Q: The target is the type IV secretion system putative lipoprotein VirB7 from Sphingobacterium, possibly just one domain of it: MKKSIFFLLVALALASCQSKEGKIFSFVEDFNNSEIVNPLIKQSKAYYINKREANIDFIFNAEDSVITNDILKKSFSSILGQVINAHPDLNTLVNDGVIFNLRIFNQFGTKVIESPLNKDNIKDLNVF

The starting nanobody, numbered sequentially along its chain, is: EVQLVESGGGLVQAGGSLRLSCVASGIRVEKSTLAWYRQPPGNERDWVATIVLDDTYYADSVKGRFTVSRDNAKNTLYLQMNSLEPEDTATYYCWDLIFNIWGQGTLVTVSS

Structure prediction before any mutation:
């Protein structure tokens, strides 16, 4: 009886770890299957990194001179807020200790800005 | 749901002034990248001005005459247009970069 309860508790703990990792994989799959409805976003893609990390990349089509690298940098908080609002599971995963590295690239593949989204800073962005 | 609603257009004489408003819902104007565009009759939309954070950007054709600003309490973006010229005649649109949302537009007619 005590051994059976201990084994069950260990199995539940292991299932909880895989459930968190599975949720990260599910987020990545859902994000990558999402339709891009903004014509200024040439491509977006999420990457699983490990049990606690994923990346989210946006490549903007800034051929129009009015969407400069400076405007993209300054728009970063708004882009972050949009991602949080569109993906409720993101907020849950971040509060569970997952770090999402958000990266913005221009049409030439140059990284314009990168910042982590974590428990410490998501509160500031949720005011969005 | 994100919505932008322009108002304040009308008929004005050359040399006059007009202030356009863009009331937002579903977003905060102080945390958004917003722009004014205009479409002259029979032509394509032209960029007028952008505001992001506290920084403003203007098309050369309107620099010194037009000013963009916000009222955060009213969640409203403004375009103050001074020294209006007949060439400024257009339907003016408010636009959000991130959501790619346009307002319905407001017509400005500048008579000579």
């Amino acid at each position: 009886m005590k051994k059976s309860i201990f084994f069950l508790l260990v199995a539940l703990a292991l299932a909880s770890c895989q459930s968190k990792e599975g949720k990260i994989f599910s987020f990545v799959e859902d994000f990558n299957n999402s339709e891009i409805v903004n014509p200024l976003i040439k491509q977006s893609k999420a990457y699983y990194i490990n049990k606690r990390e994923a990346n989210i990349d946006f490549i903007f089509n800034a051929e129009d001179s009015v969407i400069t690298n400076d405007i993209l940098k300054k728009s970063f908080s708004s882009i972050l807020g949009q991602v949080i609002n569109a993906h409720p599971d993101l907020n849950t995963l971040v509060n569970d200790g997952v770090i999402f590295n958000l990266r913005i690239f221009n049409q030439f593949g140059t990284k314009v800005i990168e910042s982590p989204l974590n428990k410490d800073n998501i509160k500031d962005l949720n005011v969005f | 749901e994100v919505q932008l609603v322009e108002s304040g257009g009308g008929l004005v004489q050359a040399g006059g002034s007009l202030r356009l408003s863009c009331v937002a819902s579903g977003i905060r104007v102080e945390k958004s990248t917003l722009a004014w565009y205009r479409q002259p009759p029979g032509n394509e939309r032209d960029w007028v001005a952008t505001i992001v954070l506290d920084d403003t950007y203007y098309a050369d054709s309107v620099k010194g005459r037009f000013t963009v600003s916000r009222d955060n309490a009213k969640n409203t973006l403004y375009l103050q247009m001074n020294s209006l010229e007949p060439e400024d005649t257009a339907t003016y649109y408010c636009w959000d970069l991130i959501f790619n949302i346009w307002g319905q537009g407001t017509l400005v007619t500048v008579s000579s």

A: All structures and outcomes here are a structural model's predictions, plausible but untested by experiment.

Q: With the starting design as the reference, what does Ile98 to Arg in CDR3 do?

A: The calculation strongly disfavors it. Ile98 rests against the target's Ser78, Ile79 and Gln82, while its backbone hydrogen-bonds to Asn38 and Gln82. With arginine, no reliable complex emerges. A long, charged side chain probably fits poorly beside the nonpolar Ile79.

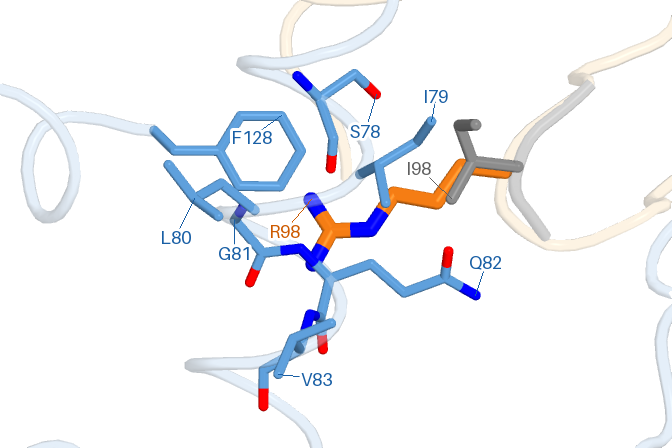
Ile98 to Arg, overlaid on the reference pose near Ser78, Ile79 and Gln82, with the old side chain gray, the new one orange and target residues blue. These views use one predicted model apiece and draw its polar contacts as dashes; the description keeps to bonds found in a majority of the models.

Q: And Ile98 to Val?

A: It ranks higher and becomes the reference. Valine keeps the same target partners and backbone hydrogen bonds, so the contacts do not explain the gain. Being one carbon smaller may ease the fit.

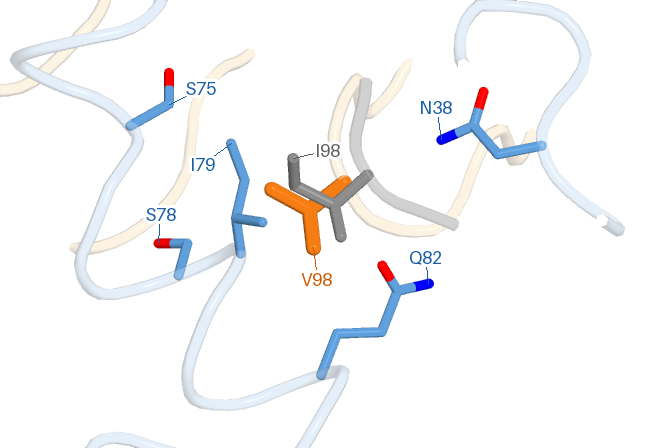
Ile98 to Val, with target Asn38, Ser78, Ile79 and Gln82.

Q: What about Glu30 to Arg in CDR1, Leu53 to Gly in CDR2 and Val98 to Ile?

A: This variant ranks far lower. Position 30 makes no lasting contact either way. Glycine gives up Leu53's contact with target Lys74, and Ile98 loses the Ser78 contact and the backbone bond to Gln82. Undoing the valine gain probably contributes, but the effects cannot be separated.

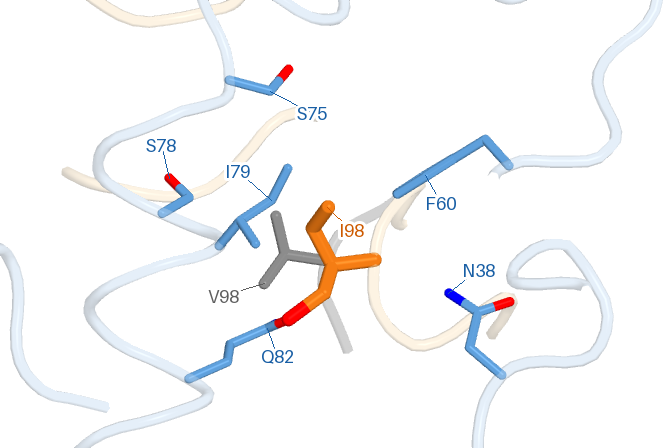
Val98 to Ile, with target Asn38, Ser78, Ile79 and Gln82.

Q: How do Thr33 to Asn in CDR1, Leu97 to Ile in CDR3 and Val98 to Leu fare?

A: They are heavily disfavored, and the binder's placement becomes uncertain. In the reference, Thr33 hydrogen-bonds to target Ser75, Leu97 touches Ile67, and Val98 meets Ile79. Altered length or branching could disturb any of these fits.

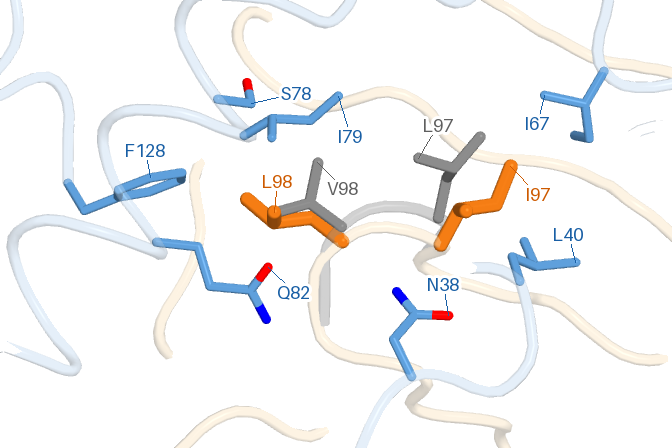
Val98 to Leu and Leu97 to Ile, overlaid on the reference pose near target Leu40, Ile67 and Ile79.

Q: What happens with Val98 to Pro and Asn100 to Tyr, both in CDR3?

A: The pair is favored and becomes the reference. Asn100 touched only target Pro39, whereas tyrosine's broad ring spans Asn38, Pro39 and Leu40. Proline, lacking a backbone NH, keeps the bond to Asn38 but loses Gln82. Binder Leu97 now reaches Ile79, and binder Lys31 trades its hydrogen bond to Ser78 for one to the Asn126 backbone. Either edit could be responsible.

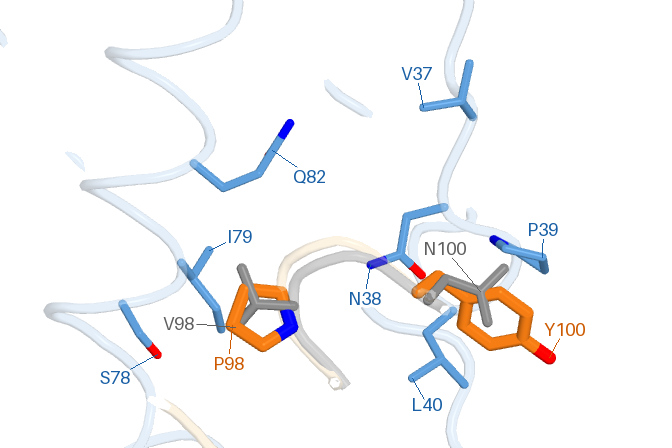
Val98 to Pro and Asn100 to Tyr, with target Asn38, Pro39, Leu40 and Ile79.

Q: And Gly26 to Phe in CDR1 with Leu97 to Ile?

A: They rank much lower, with no dependable pose. Gly26 only grazed target Phe128, while Leu97 lay against Ile67 and Ile79. Isoleucine appears in both poor variants at 97, so its branching near the backbone is suspect, though losing glycine's flexibility could also matter.

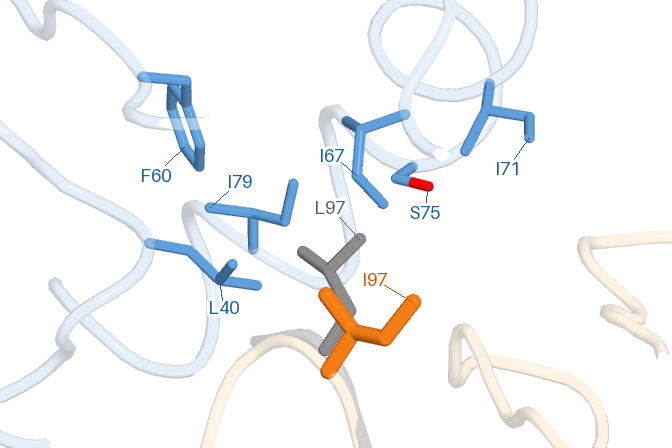
Leu97 to Ile, with target Leu40, Phe60, Ile67 and Ile79.

Q: What does Thr33 to Pro do alone?

A: It is sharply disfavored, leaving the complex unresolved. Proline has no hydroxyl to replace threonine's hydrogen bond to target Ser75, and it may also distort the binder's backbone.

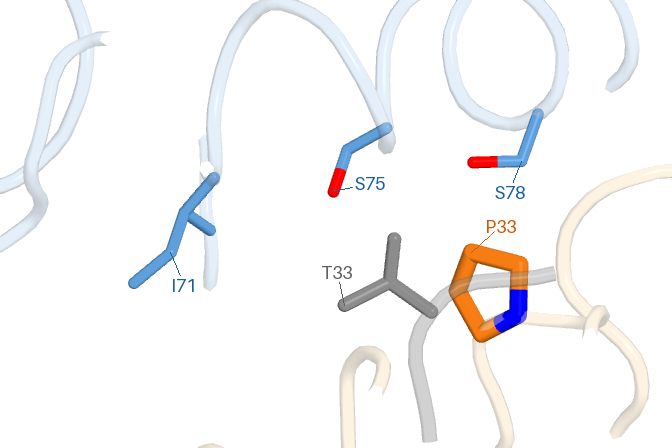
Thr33 to Pro, overlaid-free close-up with target Ile71, Ser75 and Ser78.

Q: What about returning Pro98 to Val?

A: The ranking is essentially unchanged, so the reference keeps proline. Valine regains contact with target Gln82, while binder Leu97 loses Ile79. Since these compact residues perform alike, the earlier gain points to Tyr100.

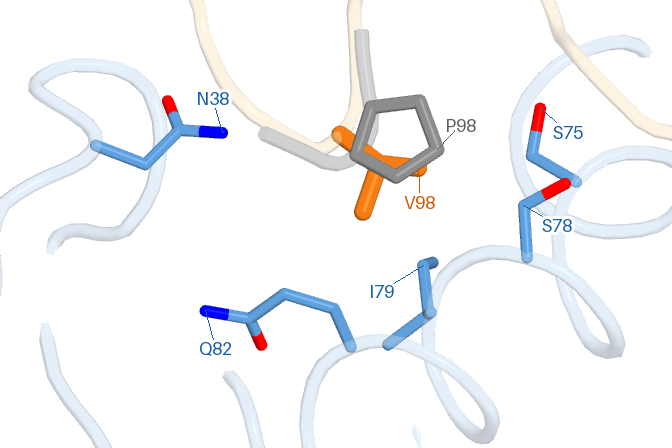
Pro98 to Val, with target Asn38, Ser78, Ile79 and Gln82.

Q: How does Leu97 to Phe with Tyr100 to Arg compare?

A: It ranks far lower, and the model cannot place it reliably. Leu97 touched target Ile67 and Ile79, and Tyr100 covered Asn38, Pro39 and Leu40. The new ring might crowd its site, or arginine's charge might suit that largely nonpolar loop poorly.

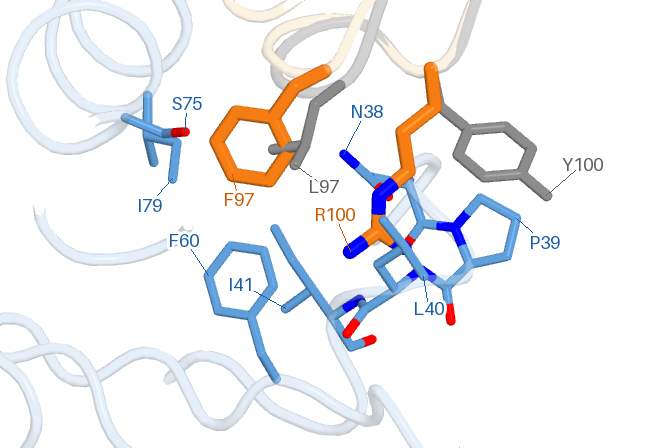
Leu97 to Phe and Tyr100 to Arg, overlaid on the reference pose near target Pro39, Leu40 and Phe60.

Q: And Thr50 to Val in CDR2, Leu97 to Phe and Pro98 to Val?

A: The calculation favors this variant, and all three edits carry forward. Phe97 gives up target Ile79 but reaches a mostly hydrophobic pocket of Leu40, Phe60, Ile67, Leu72 and Ser75. Thr50 only brushed Ile71, whereas the nonpolar Val50 meets Val66. Val98 recovers Gln82, binder Val52 gains Ile71, and binder Lys31 switches from Asn126 back to Ser78. Phenylalanine evidently can fit, which casts suspicion on Arg100 in the previous variant.

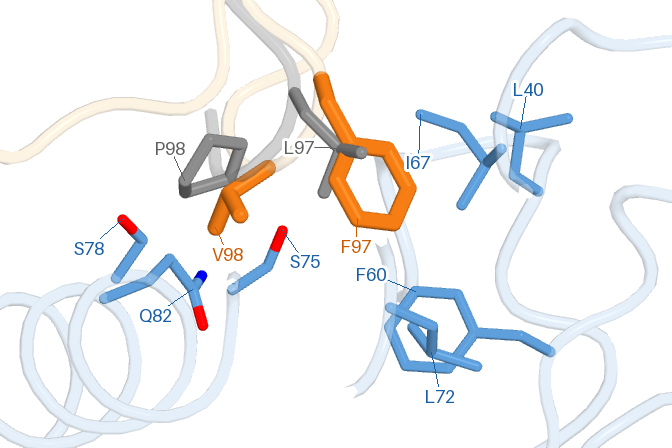
Leu97 to Phe and Pro98 to Val, with target Leu40, Phe60, Ile67, Leu72 and Gln82.

Q: What about Ser32 to Tyr in CDR1 and Tyr57 to Asn in CDR2?

A: They are strongly disfavored and yield no trustworthy pose. Tyr57 hydrogen-bonds to target Asp70 and Lys74 and leans on Ile71, a reach asparagine probably cannot match. Ser32 scarcely touches Ser78, but a ring there might cause crowding.

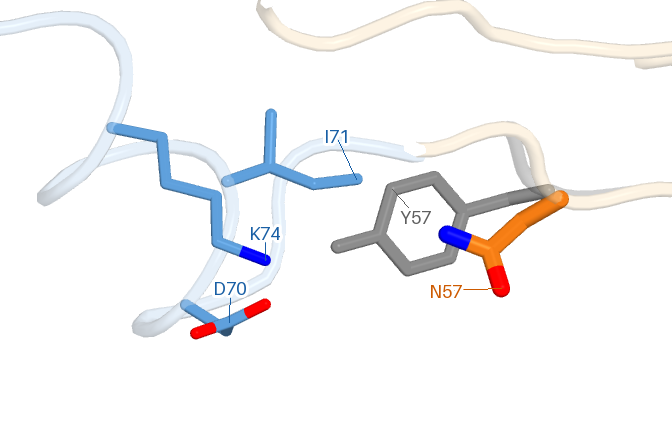
Tyr57 to Asn, overlaid on the reference pose near target Asp70, Ile71 and Lys74.

Q: How do Ser32 to Leu, Asp55 to Asn in CDR2 and Tyr100 to Arg fare?

A: This combination ranks much lower, with the docking left uncertain. Asparagine removes the charge behind Asp55's salt bridge to target Lys74, arginine again replaces the ring over Pro39 and Leu40, and leucine adds bulk near Ser78. No single cause is isolated.

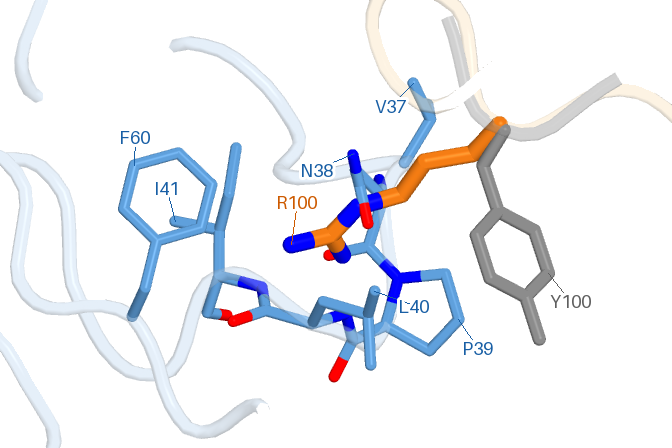
Tyr100 to Arg, overlaid on the reference pose near target Asn38, Pro39 and Leu40.

Q: What does Phe97 to Leu do by itself?

A: It ranks lower. Leucine keeps the backbone bond to target Asn38 but, within the pocket, touches only Ile67. Binder Lys31 loses Ser78 and binder Val52 loses Ile71, although binder Tyr37 gains a hydrogen bond to Asp64. This isolates a benefit from phenylalanine, probably through fuller occupation of the pocket.

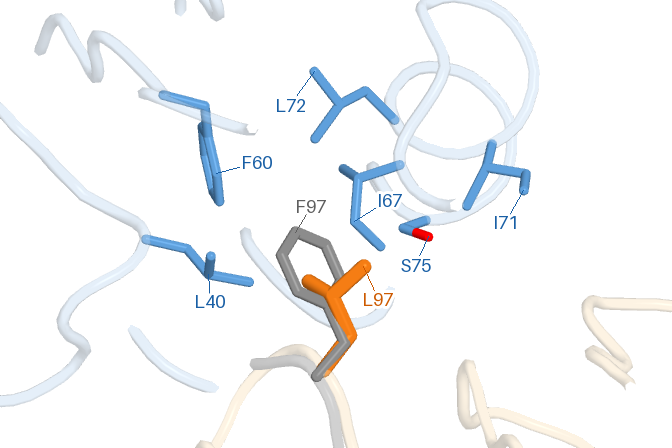
Phe97 to Leu, with target Leu40, Phe60, Ile67 and Leu72.

Q: And Val52 to Phe in CDR2, Asp55 to Glu and Tyr100 to Lys?

A: The calculation heavily disfavors them and finds no convincing arrangement. Phenylalanine may be too large where Val52 meets target Ile71 and Lys74. Glutamate keeps the charge but could misalign the Lys74 salt bridge, and lysine removes the ring from Pro39. Any of these could contribute.

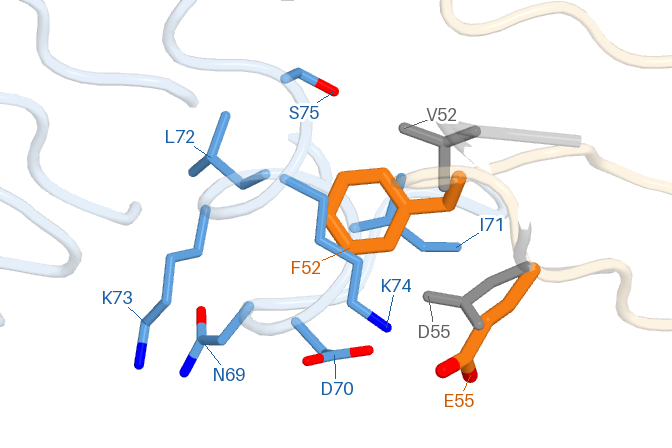
Val52 to Phe and Asp55 to Glu, overlaid on the reference pose near target Ile71 and Lys74.

Q: What about Val98 to Tyr with Tyr100 to Leu?

A: The pair ranks far lower and cannot be positioned with confidence. Tyrosine may overfill valine's site by target Ser78, Ile79 and Gln82, while leucine offers no flat face to Pro39 and Leu40.

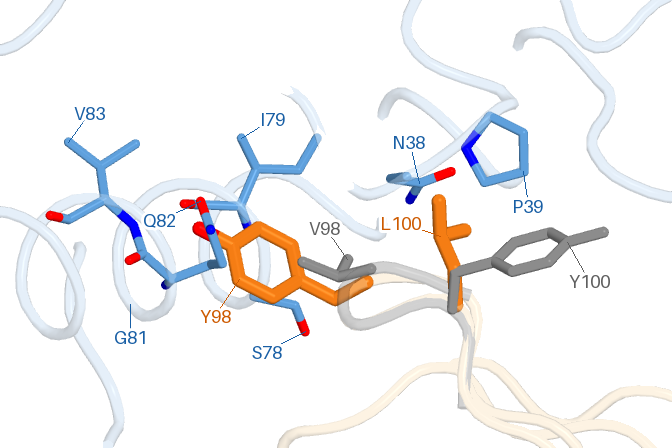
Val98 to Tyr and Tyr100 to Leu, overlaid on the reference pose near target Pro39, Ile79 and Gln82.

Q: How does Val52 to Leu fare?

A: It is strongly disfavored, and the pose becomes unreliable. Both residues are hydrophobic, so the likely problem is size or shape: valine's place against target Ile71 and Lys74 appears tight.

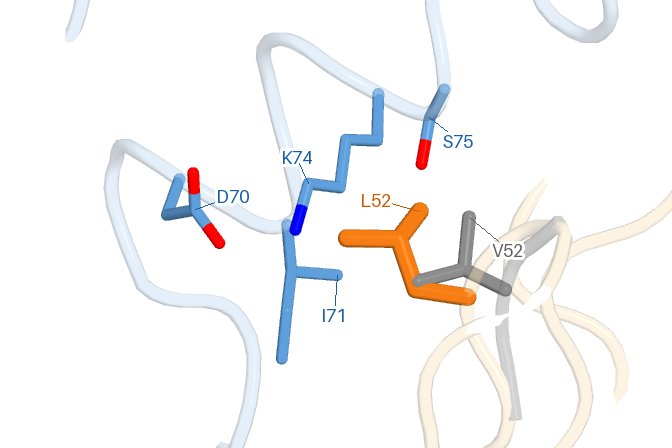
Val52 to Leu, overlaid on the reference pose near target Ile71 and Lys74.

Q: And Ser32 to Gly with Tyr57 to Phe?

A: They rank much lower, without a settled complex. Phenylalanine retains a ring for target Ile71 but lacks the hydroxyl for bonding to Asp70 and Lys74. Glycine could also loosen CDR1, so the hydroxyl's importance remains an inference.

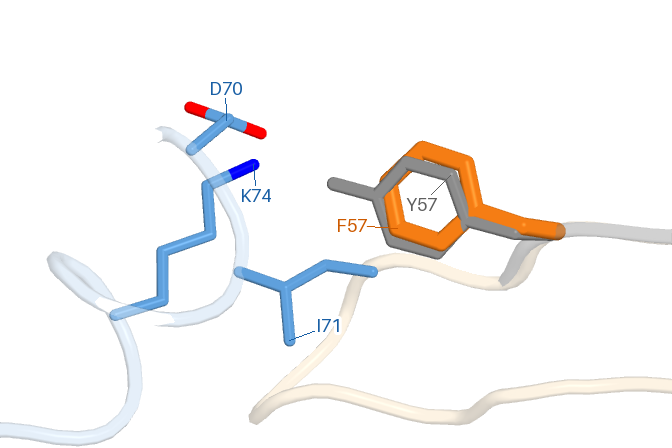
Tyr57 to Phe, overlaid on the reference pose near target Asp70, Ile71 and Lys74.

Q: What happens with Val52 to Leu and Leu53 to Glu?

A: This variant is sharply disfavored, again with no credible pose. Leu53 lies along target Lys74, and glutamate could in principle pair with that charge. It does not rescue Leu52, which was already heavily disfavored alone, so its own effect is unknown.

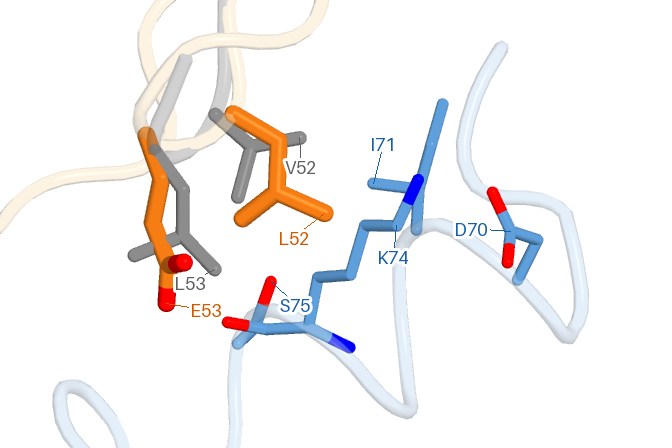
Val52 to Leu and Leu53 to Glu, overlaid on the reference pose near target Asp70, Ile71 and Lys74.

Q: Which design ranks highest overall?

A: The one carrying Thr50 to Val, Leu97 to Phe, Ile98 to Val and Asn100 to Tyr ranks far above the start, with a confidently predicted interface: EVQLVESGGGLVQAGGSLRLSCVASGIRVEKSTLAWYRQPPGNERDWVAVIVLDDTYYADSVKGRFTVSRDNAKNTLYLQMNSLEPEDTATYYCWDFVFYIWGQGTLVTVSS

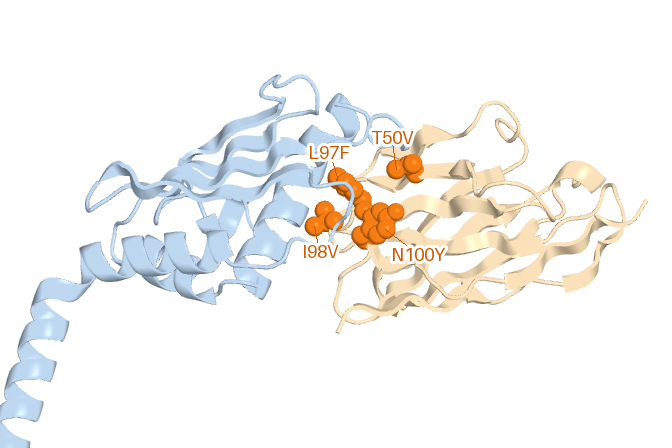
The final complex, with the target pale blue, the binder pale orange and side chains that differ from the start as orange spheres.

Q: What does this target want from a binder?

A: The predictions favor a CDR3 with phenylalanine at 97 in the target's Leu40, Phe60, Ile67 and Leu72 pocket, compact valine or proline at 98 against Ile79, and tyrosine at 100 over Pro39. The backbone at 97 and 98 hydrogen-bonds to Asn38, while binder Trp95 and Phe99 add flanking contacts.

Elsewhere, they favor keeping Thr33 for target Ser75, a small Val52 against Ile71, and Leu53, Asp55 and Tyr57 around Lys74. Binder Trp47 and Val50 cover Val66, though Val50's own contribution is not isolated.

The clearest things to avoid are arginine at 98, proline at 33 and leucine at 52. Positive charge at 100, isoleucine at 97 and replacements at 32, 55 or 57 also look unfavorable, but appear only alongside other edits.